# A nanobody interface on 7,8-dihydroneopterin aldolase

The target was 7,8-dihydroneopterin aldolase, an enzyme of folate biosynthesis. The site considered here comprised a helical face, its adjoining loops and the end of the C-terminal strand.

Target sequence: MSDTVLIKDLLIRGIIGIHDWEREKKQDILINVQMEADLQPAGQSDDFNDAVDYRAVAKAIISLVETSEFFLVEKMAEEIAAICLQNPKVDVARVRVEKPGAVRFSRSVGVEVERRRG

Starting nanobody (VHH) sequence: QVQLQESGGGLVQAGGSLRLSCAASGRTSSIFSMGWFRQAPGTEREFVAAIIVKVDVTYYADSVKGRFTISIDKAKNTVYLQMNSLKPEDTAVYYCAAYRITRSGGEYQYWGQGTQVTVSS

Folding the sequences together gives this model.
Amino acid sequence: MSDTVLIKDLLIRGIIGIHDWEREKKQDILINVQMEADLQPAGQSDDFNDAVDYRAVAKAIISLVETSEFFLVEKMAEEIAAICLQNPKVDVARVRVEKPGAVRFSRSVGVEVERRRG
Amino acid sequence: QVQLQESGGGLVQAGGSLRLSCAASGRTSSIFSMGWFRQAPGTEREFVAAIIVKVDVTYYADSVKGRFTISIDKAKNTVYLQMNSLKPEDTAVYYCAAYRITRSGGEYQYWGQGTQVTVSS
């Protein structure tokens, strides 16, 4: 069993997609992250220095999404996973990127990727 | 290919400051982040600091937080490590490294030759 750190339902407005209107207007982008890391040191010490700094990770994700103009959710998910794996405590990143309401009759469409420190 | 060249190492008194530089050349567009590692004799190489190039997010080892600052000059493809309040235990060879996204997630694939930092009491 692997311990995980969660960033759940991070909702950011950004540029994503291939259609002309998507290039001109920001849309909602829903991001979910699960990061595998050993959480036992922080749990024993109650010392922030032993924890995964999920605020720093979330801040980097927000900055990437707000300043990027990716065409594909696959590329955005890949970049977000790389952000997660930059944190030396994170061994595996699972990242889901969704476009709520982008397809009629669906709540959202998107991708989910899993990347591990190689 | 990417080449990394460190500079700025040397001898400094405890409590002093030193600034390391790492210039990247070659196919630098593939670099996701750059970082610093260090290794003292008889120890394993340990992480010091890293910066994600596109978004300026930084990470630090616990032992250097508050004392070291990593920064980047994107125009020069050069990353810096400002080391303040240096202690004898900071003595090590400091290596610059570049992280690339790969099929399996990514890794620090490119390394410099290292620069010696010696902190005397």

Residues were numbered sequentially along each chain, without an antibody numbering scheme. All structures and binding outcomes were computed rather than measured. In each round, a script introduced substitutions into the best design so far. The starting nanobody could not be placed reliably on the target, so no contacts could be assigned to its residues.

## The binder's CDR loops

Round 1 combined Y99N and G105I in CDR3, exchanging an aromatic ring for a small amide and a flexible glycine for a branched side chain. The pair was expected to hurt binding and was dropped. The complex remained uncertain, and neither substitution could be blamed individually.

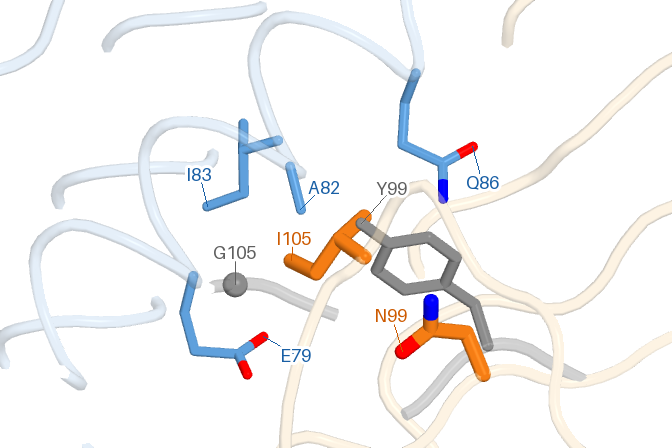
Y99N and G105I near target E79, A82, I83 and Q86, with the earlier binder overlaid on the new pose (old side chains gray, new ones orange, target residues blue). Each close-up shows one of several predicted models, with close polar atoms joined by dashes; the text counts only contacts that most of the models share.

In round 2, Y59D replaced a CDR2 tyrosine with a short, acidic residue. This variant was predicted to bind more weakly than the start and was set aside, with no dependable structure to explain why.

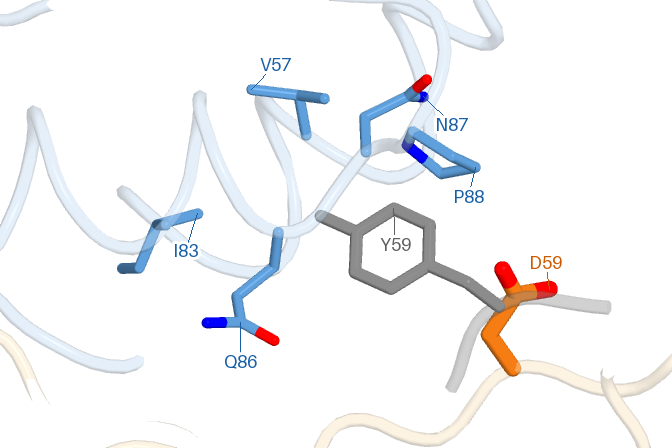
Binder substitution Y59D with target V57, I83, Q86, N87 and P88.

Round 3 tested Y99V, placing a small, branched hydrophobic residue in CDR3. Weaker binding was predicted, so tyrosine stayed. Hydrophobicity alone was perhaps insufficient here, although no contacts could be established.

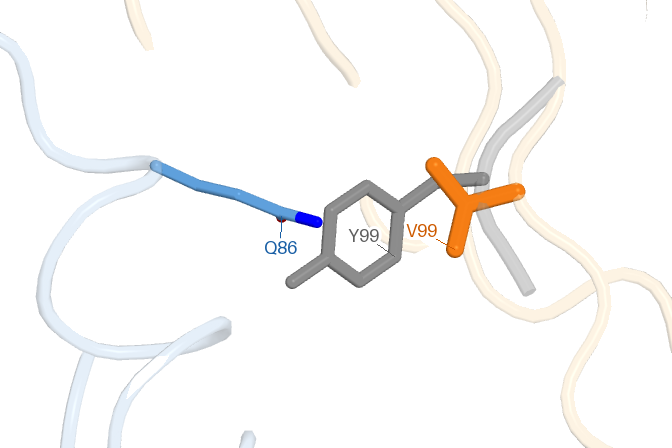
Y99V beside target Q86, with the earlier binder overlaid on the new pose.

Round 4 moved to CDR1, where S33H exchanged a small hydroxyl group for an imidazole ring. The substitution was expected to hurt and was discarded. The binder's placement was still unresolved.

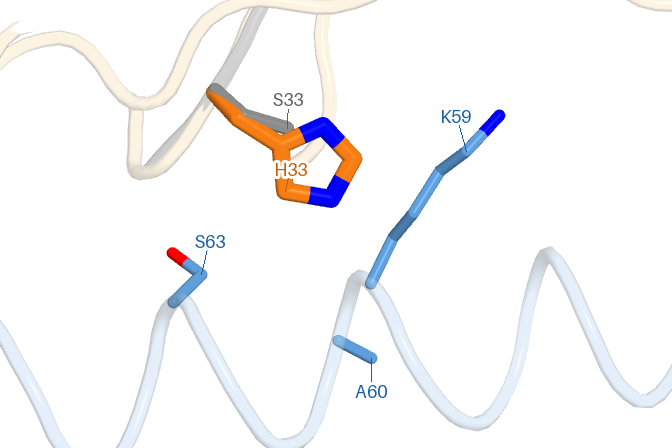
S33H with target K59, A60 and S63, the earlier binder superimposed on the new pose.

In round 5, Y99S and I101Y removed an aromatic ring from one CDR3 position and introduced one nearby. Together they weakened predicted binding, and neither was kept. Their separate effects could not be distinguished.

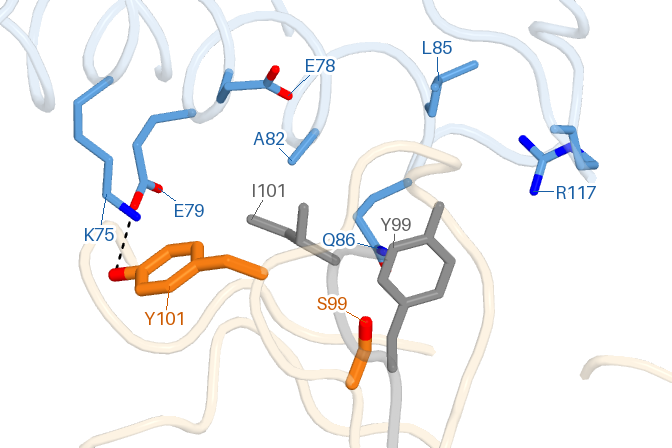
Y99S and I101Y among target residues including E78, E79, A82, L85 and Q86.

Round 6 replaced a CDR1 phenylalanine with a smaller, polar residue through F32T. The variant was predicted to bind more weakly and was rejected. Loss of nonpolar surface was a possible cause, but the model was too uncertain to confirm it.

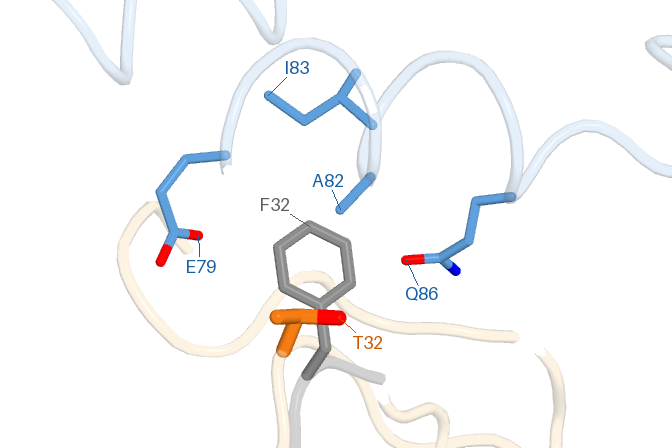
F32T with target E79, A82, I83 and Q86.

Round 7 introduced S33L, giving CDR1 a larger, nonpolar side chain. This too was expected to hurt, and serine remained. Taken with S33H, the result suggested a need for small size or a hydroxyl group, though neither variant had a reliable pose.

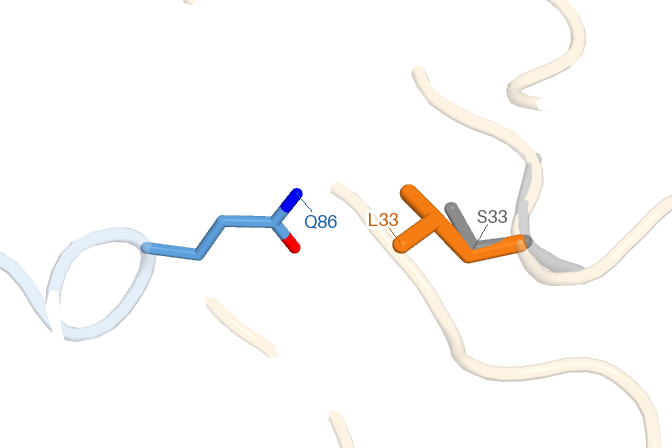
S33L beside target Q86, with the earlier binder overlaid on the new pose.

Round 8 paired I52H in CDR2 with Y108L in CDR3, making the former more polar and the latter aliphatic. Predicted binding weakened and both were dropped, without structural evidence to say which mattered.

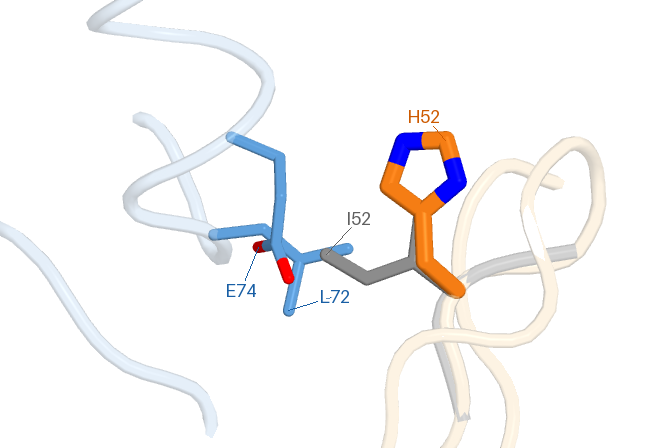
I52H with target L72 and E74, the earlier binder superimposed on the new pose.

In round 9, A50S in CDR2 and I101N in CDR3 each replaced a nonpolar side chain with a polar one. The pair was expected to make little difference, and the starting sequence remained the best design so far. With the complex unresolved, this was weak evidence that either position tolerated polarity.

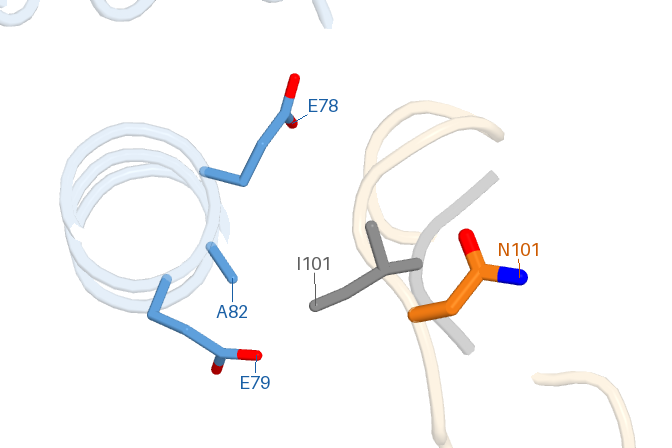
I101N with target E78, E79 and A82.

Round 10 tried Y99Q, substituting a flexible amide for the CDR3 ring. The variant was predicted to bind more weakly and was not retained. Its placement was uncertain, but every design lacking an aromatic residue at binder position 99 had now fared worse.

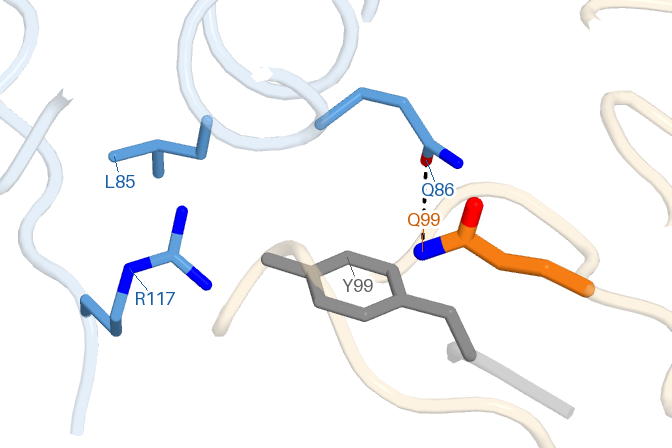
Y99Q with target L85, Q86 and R117.

In round 11, K54M removed a positive charge from CDR2 while preserving a long side chain. It was expected to hurt, so lysine was kept. The charge may have been useful, although no partner could be identified at this stage.

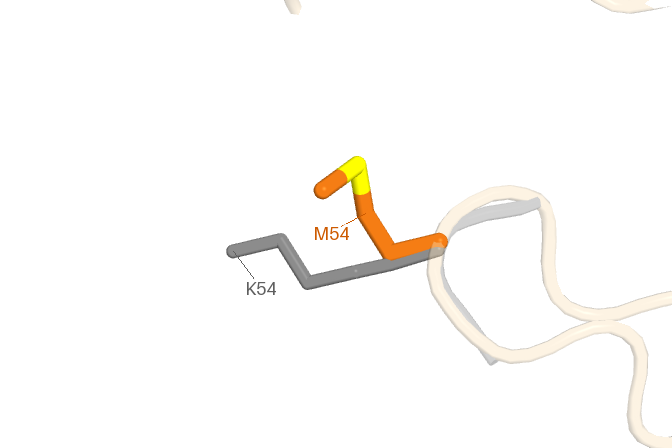
K54M with the earlier binder overlaid on the new pose and no target residue close enough to draw.

## The middle of CDR3

Round 12 introduced S104G, removing the side chain of a serine whose contacts were unknown. The variant was predicted to bind more tightly and became the best design so far. The binder could now be placed with confidence, yet its G104 made no consistent contact with the target. Glycine may have let the loop adopt a more suitable conformation in this sequence, but direct contacts did not explain the gain.

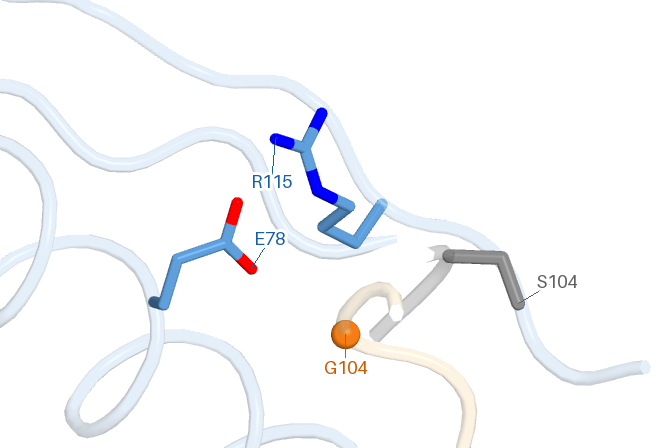
S104G with target E78 and R115, the earlier binder superimposed on the new pose.

In round 13, G104Y put a large ring in place of that glycine, which had no stable partner. Weaker binding was predicted, and glycine was retained. The pose became unreliable again, suggesting that this part of the loop accommodated bulk poorly.

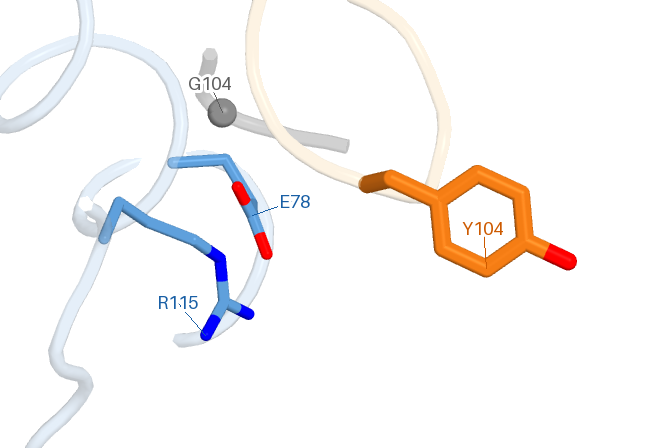
G104Y with target E78 and R115, the variant overlaid on the earlier design's pose.

## The target's helical face

Round 14 tested Y99F, removing the hydroxyl from a tyrosine that only grazed target A82 and Q86. The substitution was expected to help and was carried forward. Binder F99 rested against target A82, L85 and Q86. Elsewhere, binder Y59 and D62 gained contact with target A56 and N49, respectively, and binder T102 formed a hydrogen bond to the backbone of target G118. In exchange, binder F32 lost its contact with target E79, and binder S33 lost both its packing and its hydrogen bond with target Q86.

The alanine and leucine on this helix offered a nonpolar surface that probably suited a ring without a hydroxyl to bury. That reading also fitted the earlier asparagine, valine, serine and glutamine variants, which had all removed the ring itself.

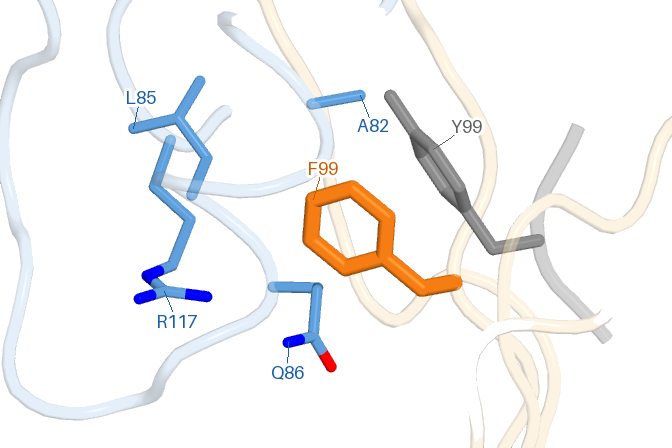
Y99F with target A82, L85, Q86 and R117.

Round 15 applied Y59D to this design, in which the tyrosine lay against target A56 and Q86. This time the variant was predicted to bind more tightly, and it became the best design so far. Binder D59 gave up that packing and sat near target D53, a pairing of like charges that could not itself explain the gain. However, binder F32 regained target E79, binder S33 recovered its hydrogen bond to target Q86, and binder D62 met target F48, while binder V55 lost contact with target S63.

Removing the ring may have allowed the nanobody to settle differently and restore its CDR1 contacts. Since the same substitution had been expected to hurt in round 2, its value apparently depended on the intervening changes in CDR3.

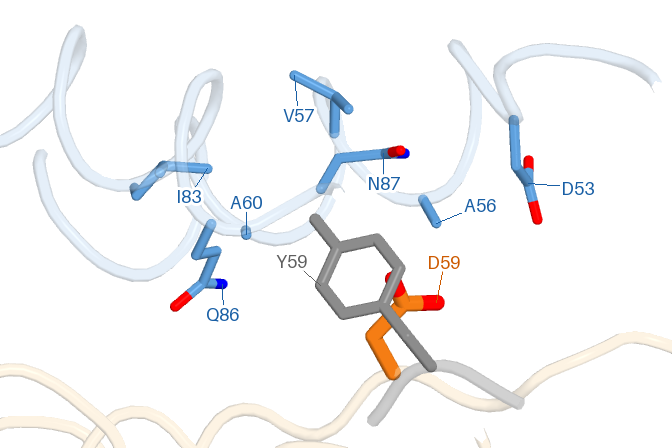
Binder substitution Y59D among target residues including D53, A56, A60 and Q86.

## CDR2 and the target's C-terminus

Round 16 combined D56E in CDR2 with G104S in CDR3. Binder D56 had no persistent partner, whereas binder G104 by now shared a backbone-to-backbone hydrogen bond with target R116. The pair was expected to help, and both were kept. Binder E56 likewise found no lasting contact, but binder S104 preserved the backbone bond and added hydrogen bonds to the backbone of target R116 and G118.

With the loop already lying along the target's C-terminus, serine's hydroxyl may have found partners unavailable in the starting design. The contacts pointed to this explanation, but no variant separated it from an effect of D56E.

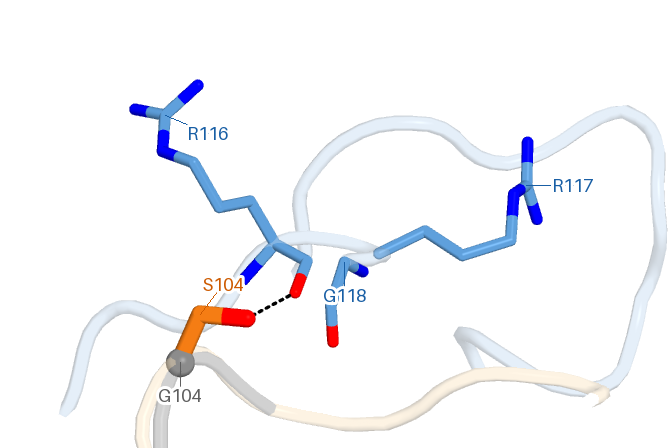
G104S with target R116, R117 and G118.

## The interface as a whole

The best design overall came from round 16. It had a confidently modelled interface and was predicted to bind far more tightly than the start. It carried D56E, Y59D and Y99F, with position 104 restored to serine.

Final sequence: QVQLQESGGGLVQAGGSLRLSCAASGRTSSIFSMGWFRQAPGTEREFVAAIIVKVEVTDYADSVKGRFTISIDKAKNTVYLQMNSLKPEDTAVYYCAAFRITRSGGEYQYWGQGTQVTVSS

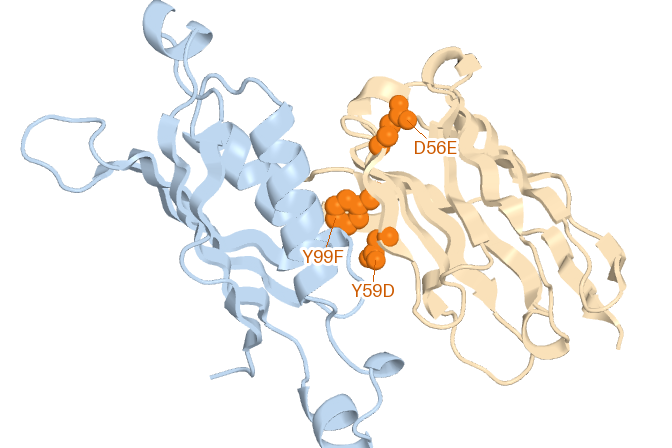
The final complex, with the target pale blue, the binder pale orange and the side chains that differ from the start as orange spheres.

The predictions favored nonpolar side chains against the target helix spanning E78 to Q86. Phenylalanine at binder position 99 had the clearest support, covering target A82, L85 and Q86, while binder F32, I52 and I101 lay along the same helix. Target Q86 also took hydrogen bonds from the binder's small S33 and, through its backbone, from binder Y108. Around this core, binder K54 and K65 formed salt bridges with target E79 and D53, respectively. Binder V55 and V57 met target L64 and A60, and framework F37 and F47 covered target P88, although these valines and phenylalanines were never varied.

At the target's C-terminus, the models favored hydrogen bonding to the backbone through binder T102, S104, G106 and E107, with a small residue at position 104. They disfavored bulk at binder positions 33 and 104, loss of the rings at 32 and 99, and removal of the charge at 54. Aspartate at 59 and the return to serine at 104 appeared in improved designs only after a pose had been established, so both preferences were conditional on the rest of the interface.